# A nanobody against glycine cleavage system protein H

A loop lysine, the residue that carries the lipoyl cofactor in this protein family, marked the binding site on glycine cleavage system protein H from a Gammaproteobacteria bacterium. The binder was a nanobody of 112 residues. All structures and binding outcomes described here were computed, and none was measured.

Target sequence: MPDRHSWLPSDRVYDSESYLWVKSEPDTEYLQVGIGSPAVESLGELAYLTLAEPGSQVVRGQSVGSMEAAKMTGDIVSPVSGTIVNRNESALENPRMVSTDPYGAGWLLAIEPLSWTTESSQLHDSDSLFELLPVDLRGQHNDA

Starting nanobody sequence: EVQLVESGGGLVQAGGSLRLSCVASGIILRRTTMAWYRQPPGNERDWVATILGNMYSIADSVKGRFTVSRDNAKNTLYLQMNSLEPEDTATYYCWDEDSEIWGQGTLVTVSS

In silico complex, binder last:
Amino acid sequence: MPDRHSWLPSDRVYDSESYLWVKSEPDTEYLQVGIGSPAVESLGELAYLTLAEPGSQVVRGQSVGSMEAAKMTGDIVSPVSGTIVNRNESALENPRMVSTDPYGAGWLLAIEPLSWTTESSQLHDSDSLFELLPVDLRGQHNDA
Amino acid sequence: EVQLVESGGGLVQAGGSLRLSCVASGIILRRTTMAWYRQPPGNERDWVATILGNMYSIADSVKGRFTVSRDNAKNTLYLQMNSLEPEDTATYYCWDEDSEIWGQGTLVTVSS
Repeated sequence: MPDRHSWLPSDRVYDSESYLWVKSEPDTEYLQVGIGSPAVESLGELAYLTLAEPGSQVVRGQSVGSMEAAKMTGDIVSPVSGTIVNRNESALENPRMVSTDPYGAGWLLAIEPLSWTTESSQLHDSDSLFELLPVDLRGQHNDA
Repeated sequence: EVQLVESGGGLVQAGGSLRLSCVASGIILRRTTMAWYRQPPGNERDWVATILGNMYSIADSVKGRFTVSRDNAKNTLYLQMNSLEPEDTATYYCWDEDSEIWGQGTLVTVSS
């Protein structure tokens, strides 16, 4: 049996411009949002993180936070429209955890989506995102 | 084939502003790492800015004065240069990391 690709997990979908991931939470209608490994590698270790407050209504494409890191600065641009129902307060206090566990404890926001059926068609599965990455990033993680 | 064409350079007085453009063909700009470099007269090329997706980096010497951005619909990379100083005089080049192609450059001259 092939092992899962831990760098770009297949249990979620991705935005191709920001490399944010979106994963449905089990047994809820909420979506969890975080940053994917391609963004972690490009940014370097996060030093500062801001996130919009719970209760905020957001649209896909709207800035909902920012990251300052060792190599780059990044805007957190919401991949989905809806209401922020939770944010990771631990990550706000310790942004480094976003860099060290981006798919687990380093999550960013939980959103109750407004238009998920429509907006999910604009996101990519793991294999599709991998083919859209810059050549240098793909070459470092190519299983062939 | 990848082609990068810079424009927007010219003569400007210190304190002025210019916006440089880099029109790309043969690549999809939102899917690649792009950069601006500059080469002052008689000197080597210096890195100015990098952009990938919603992430960017600006050289310390121009931080707060220069901004990098892109327009995906026009497949165009921009460098907004504000509060220009004579030391910013250089030929400015855009660079595509994947193809390693340079543009032809656009000359910026900042007079005191």

Numbering runs sequentially along each chain and follows no antibody scheme. In the starting model, the binder's CDR2 lay against the target's strand residues T73 to D75 and reached Y19 and the loop holding that lysine, K71. CDR1 met the target's E17 and L132, while CDR3 met its P134 and V135. Each design was compared with the reference, meaning the best design up to that point.

## CDR2 and the target's strands

The first design changed N to T at position 54, in CDR2, and gave a predicted gain. The binder's N54 had formed a hydrogen bond, main chain to main chain, with the target's D75. Threonine kept it, added another to the D75 backbone and packed against the target's S18 and V77. Its branched side chain suits strand geometry and offers both a hydroxyl and a methyl, which probably outweighed the loss of the binder's R30 salt bridge and packing with E17. This design became the reference.

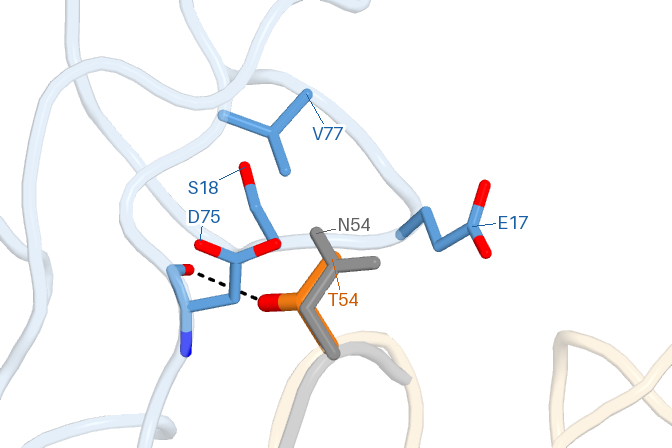
N to T at position 54 near target E17, S18, D75 and V77, with the old side chain gray, the new one orange and the target's residues blue. These views use one predicted model apiece and draw its polar contacts as dashes; the text follows the consensus of the predictions, so the two can differ.

Changing G to T at position 53 together with T to R at position 54 left predicted binding about the same. The binder's G53 had only grazed the target's E17, whereas threonine packed on E17 and Y19. R54 lay against S18, D75 and V77 but lacked the extra hydrogen bond to D75. Elsewhere, the binder's R30 regained its salt bridge and L52 reached P134. Gains and losses may have cancelled, and the reference stood.

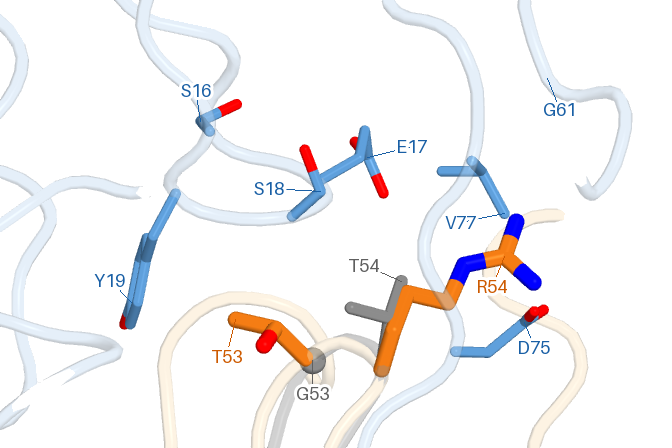
G to T at position 53 and T to R at position 54, with target E17, S18, Y19, D75 and V77.

With L to W at position 52, also in CDR2, the predicted effect was strongly negative. The binder's leucine had rested on the target's Y19, and with tryptophan no reliable binding arrangement emerged. The rigid indole may have been too large for the space beside that ring.

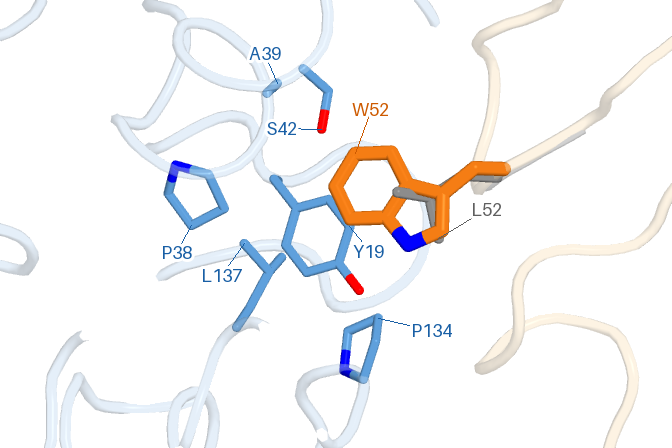
L to W at position 52, with target Y19, A39, S42 and P134.

The next design combined G to D at position 53 with Y to K at position 56, and was predicted to bind far more weakly. In the reference, the binder's G53 sat near the target's E17, and Y56 packed on T73 while pairing with its backbone. The new complex could not be modelled with confidence. An acid beside E17 could be repelled, and lysine lacks a flat ring to lay over the strand, but neither change was tested alone.

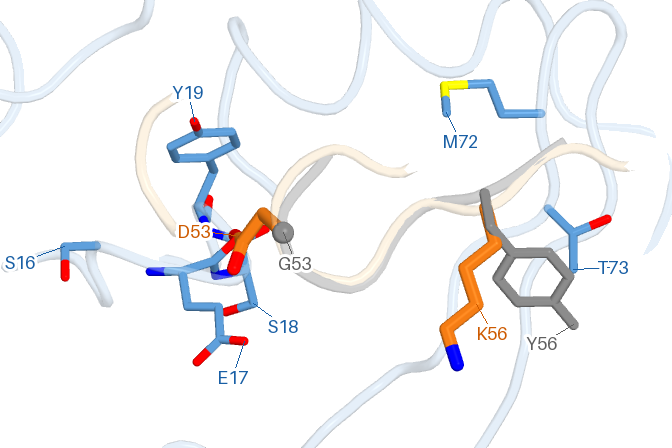
G to D at position 53 and Y to K at position 56, laid onto the reference pose, with target E17, Y19, M72 and T73.

## CDR2 beside the lysine loop

S to D at position 57, further along CDR2, made little difference to predicted affinity. The binder's serine had hydrogen-bonded to the backbone of the target's K71 and packed on M72. Aspartate kept only the packing and formed no salt bridge with the lysine. The reference retained serine.

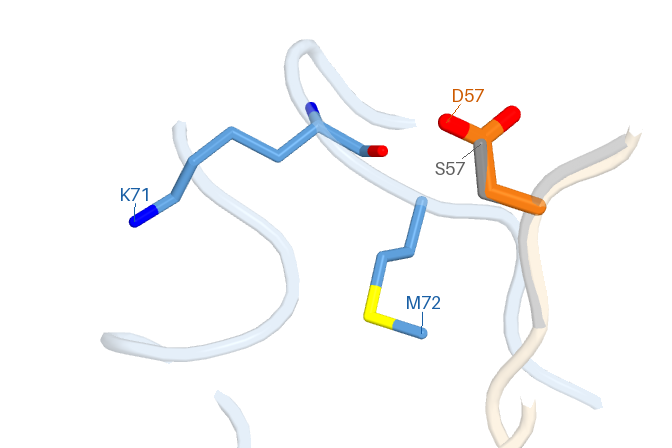
S to D at position 57, with target K71 and M72.

Y to W at position 56 was expected to enhance affinity. The binder's tryptophan preserved the backbone hydrogen bond and packing with the target's T73, and extended over G74 and D75. Because glycine has no side chain, the strand there offers an open surface that a broader ring could plausibly cover. W56 joined T54 in the new reference.

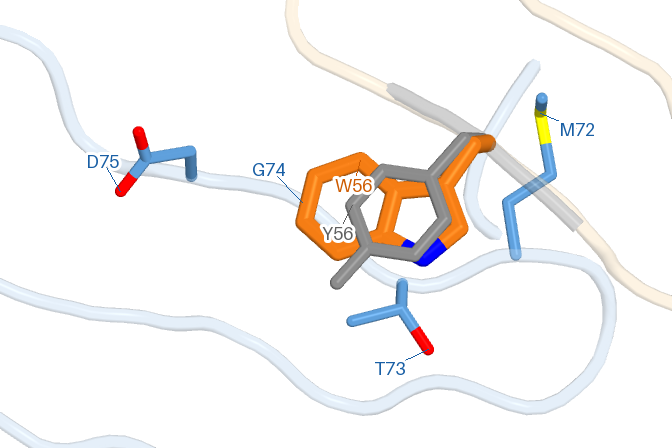
Y to W at position 56, with target T73, G74 and D75.

For S to A at position 57, the predicted effect was neutral. The binder again lost its hydrogen bond to the target's K71 and kept its contact with M72. Together with the aspartate result, this suggested that the bond contributed little, perhaps because water could replace it. The reference stayed as it was.

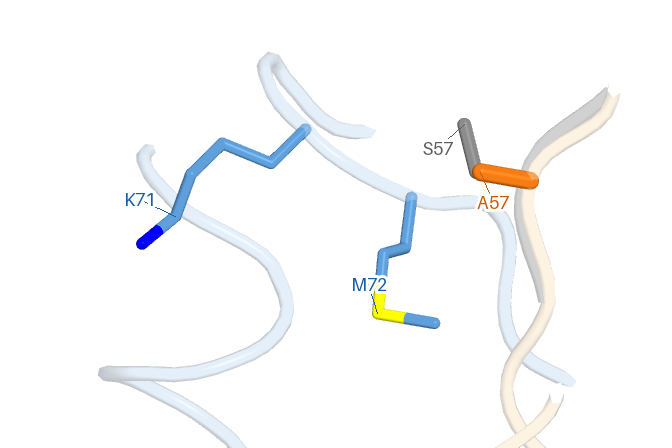
S to A at position 57, with target K71 and M72.

## The P134 stretch and the surface around Y19

In CDR3, D to R at position 98 brought a predicted loss. The binder's aspartate had packed on the target's P134 and V135 and hydrogen-bonded to the V135 backbone. Arginine bonded to the backbone of L132 and L133 instead. A short carboxylate can accept a hydrogen bond from a backbone amide, whereas the long arginine is a donor and apparently could not preserve the close fit.

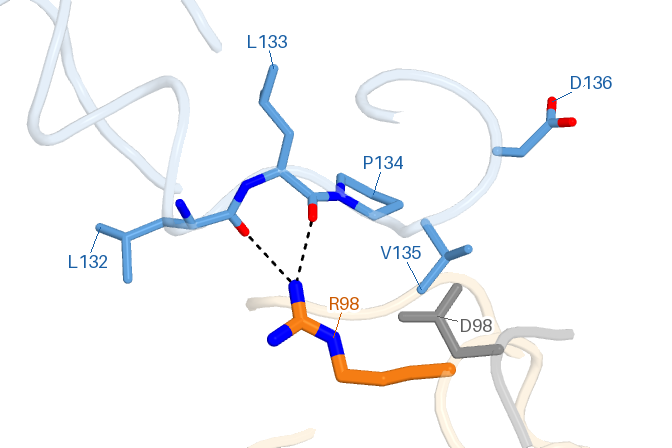
D to R at position 98, with target L132, L133, P134 and V135.

Predicted binding was much weaker after G to H at position 53. Unlike the binder's glycine, histidine packed on the target's E17 and Y19 and hydrogen-bonded to Y19. Its neighbours shifted, however: L52 left Y19 for P134, T54 lost a contact it had by then made with E17, and M55 lost G74. Since threonine had been tolerated here in a paired change, the likely problem was the bulk of the ring displacing CDR2.

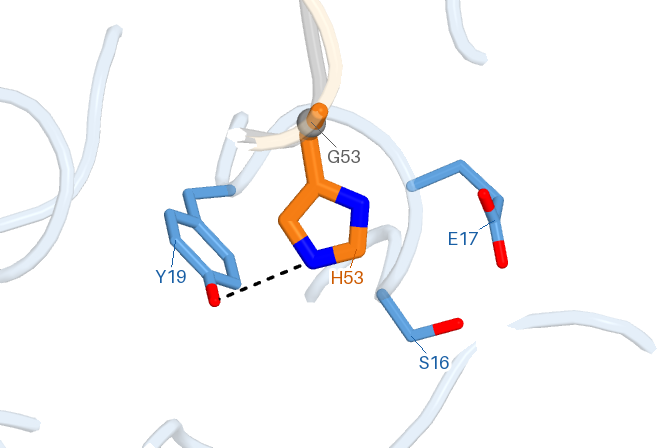
G to H at position 53, with target S16, E17 and Y19.

M to N at position 55, in the middle of CDR2, was expected to reduce affinity sharply. The binder's methionine had nestled among the target's Y19, M72, G74 and the helix residues A39, S42 and L43. Asparagine yielded no dependable model of the complex. Being shorter and polar, it was probably unable to fill this largely nonpolar pocket.

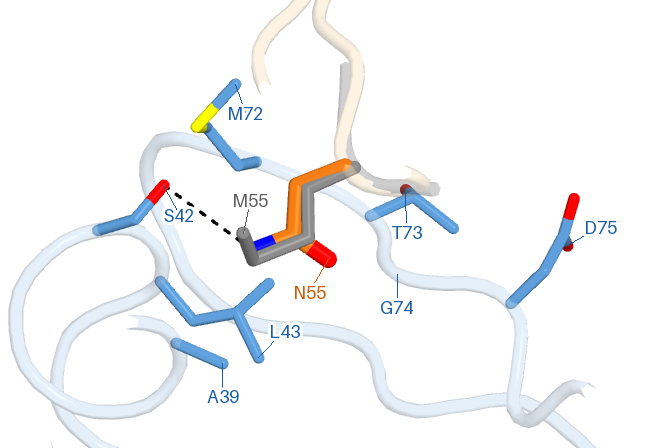
M to N at position 55, with target A39, S42, L43, M72 and G74.

A design pairing T to N at position 50, in CDR2, with D to R at position 98 was predicted to bind more weakly. Both residues at binder position 50 only brushed the target's M72. R98 again gave up the contacts with P134 and V135, this time lying near the like-charged target residue R138, and the binder's S57 lost its bond to K71. Arginine alone had already caused a predicted loss, so it was the likelier cause.

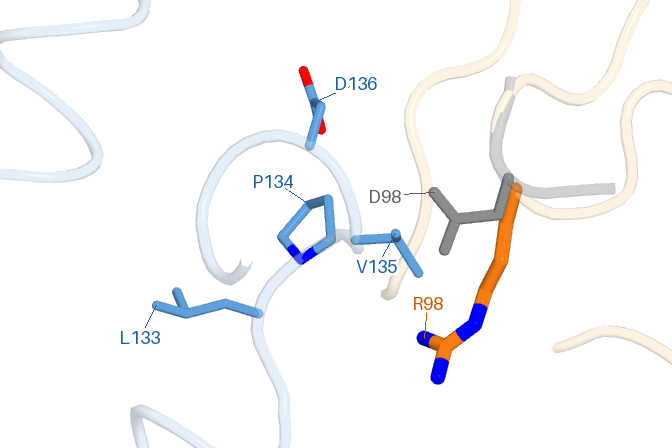
D to R at position 98, with target L133, P134, V135 and D136.

L to A at position 52 with S to T at position 57 produced a large predicted loss. The binder's L52 had packed on the target's Y19, and S57 had met K71 and M72, but this design could not be placed confidently. Position 57 had tolerated other changes, so suspicion fell on alanine leaving a gap beside Y19, although a contribution from the branched threonine could not be excluded.

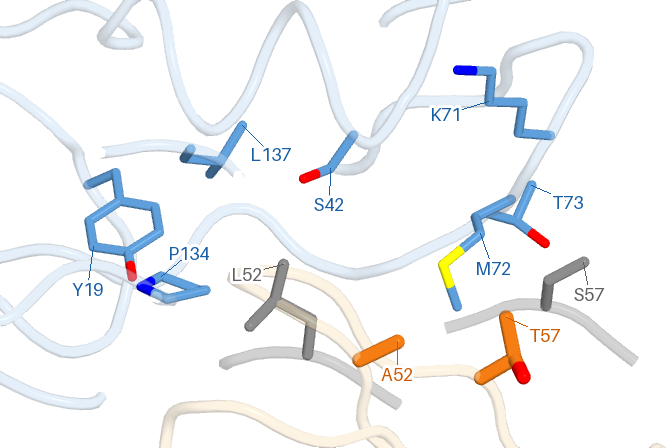
L to A at position 52 and S to T at position 57, with target Y19, K71, M72 and P134.

## CDR1, CDR3 and the surface near L132

In CDR1, R to Y at position 31 with T to K at position 32 made predicted binding stronger. The binder's R31 had packed on the target's L132, and tyrosine reached both L132 and S16. T32 had skimmed P134, whereas lysine found no consistent partner. The binder's L52 also gained P134, while T54 lost E17. An aromatic ring beside a leucine is a plausible source of the gain, but the changes were not separated. Both entered the reference.

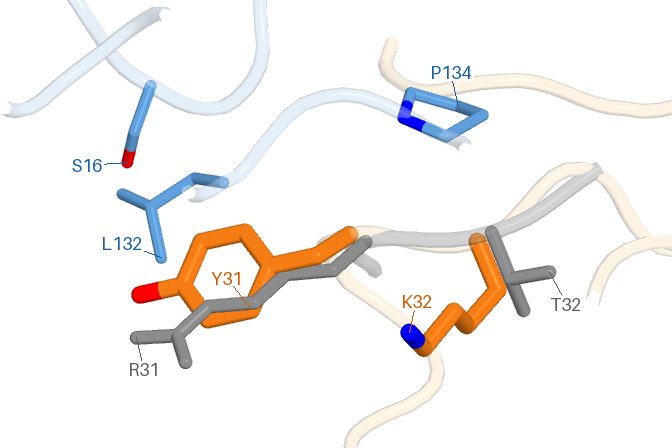
R to Y at position 31 and T to K at position 32, with target S16, L132 and P134.

Predicted affinity was essentially unchanged by E to Q at position 97, in CDR3. The binder's glutamate had sat near the like charge of the target's D136, and glutamine made only faint contact with it. Any repulsion was presumably weak or screened by solvent, and the change was not kept.

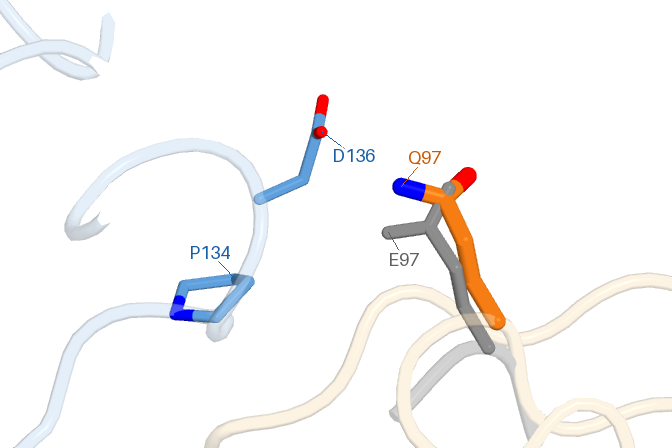
E to Q at position 97, with target P134 and D136.

T to N at position 33, in CDR1, gave neither a clear predicted gain nor a loss. Both binder side chains made only marginal contact with the target's P134, so this swap of small polar residues probably had little to alter. The reference kept threonine.

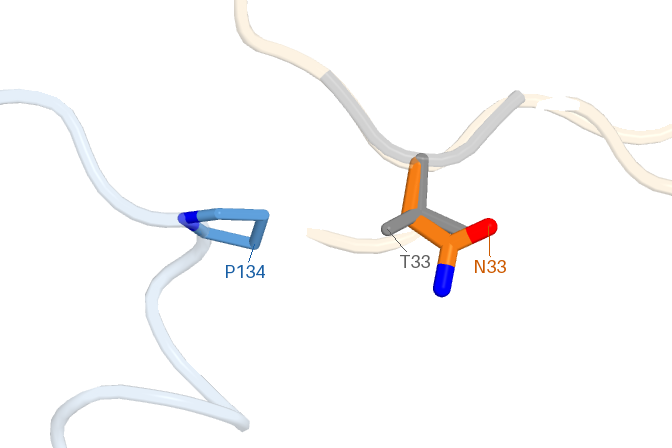
T to N at position 33, with target P134.

When Y to N at position 31 was combined with L to V at position 52, the predicted effect was negative. The binder's N31 only grazed the target's S16 and L132 to P134, giving up the tyrosine's packing. V52 packed on M72 in place of Y19 and P134. The binder's T33 and E97 gained contacts with D136, and T50 with M72, but these apparently did not compensate. Either shortened side chain could have been responsible.

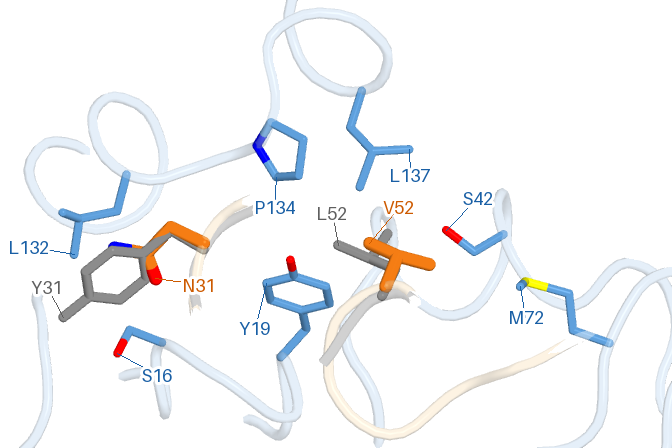
Y to N at position 31 and L to V at position 52, with target S16, Y19, M72, L132 and P134.

## The whole interface

The best design carried R to Y at position 31, T to K at position 32, N to T at position 54 and Y to W at position 56. It was predicted to bind far more tightly than the starting nanobody, and its interface was modelled with confidence.

Final nanobody sequence: EVQLVESGGGLVQAGGSLRLSCVASGIILRYKTMAWYRQPPGNERDWVATILGTMWSIADSVKGRFTVSRDNAKNTLYLQMNSLEPEDTATYYCWDEDSEIWGQGTLVTVSS

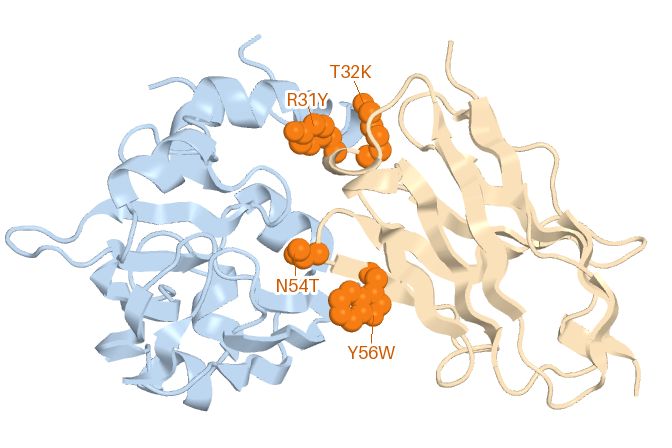
The final complex, with the target pale blue, the binder pale orange and the side chains that differ from the start as orange spheres.

The predictions favored a binder anchored by CDR2, with a long nonpolar methionine at position 55 among the target's Y19, A39, L43 and M72, and a medium-sized leucine at position 52 against Y19. Along the target's T73 to D75 strand, they favored backbone pairing supported by a small, branched threonine at binder position 54 and a broad tryptophan at 56. At the flanks, they favored a short aspartate at binder position 98 against V135 and tyrosine at 31 against L132, the latter introduced only alongside K32. Binder positions 33, 57 and 97 tolerated the single changes tried.

The predictions argued against a polar replacement for M55, arginine at 98, and a bulky ring at 52 or 53. On the less certain evidence of paired changes, they also argued against shrinking L52 or Y31, placing an acid at 53, or putting lysine at 56.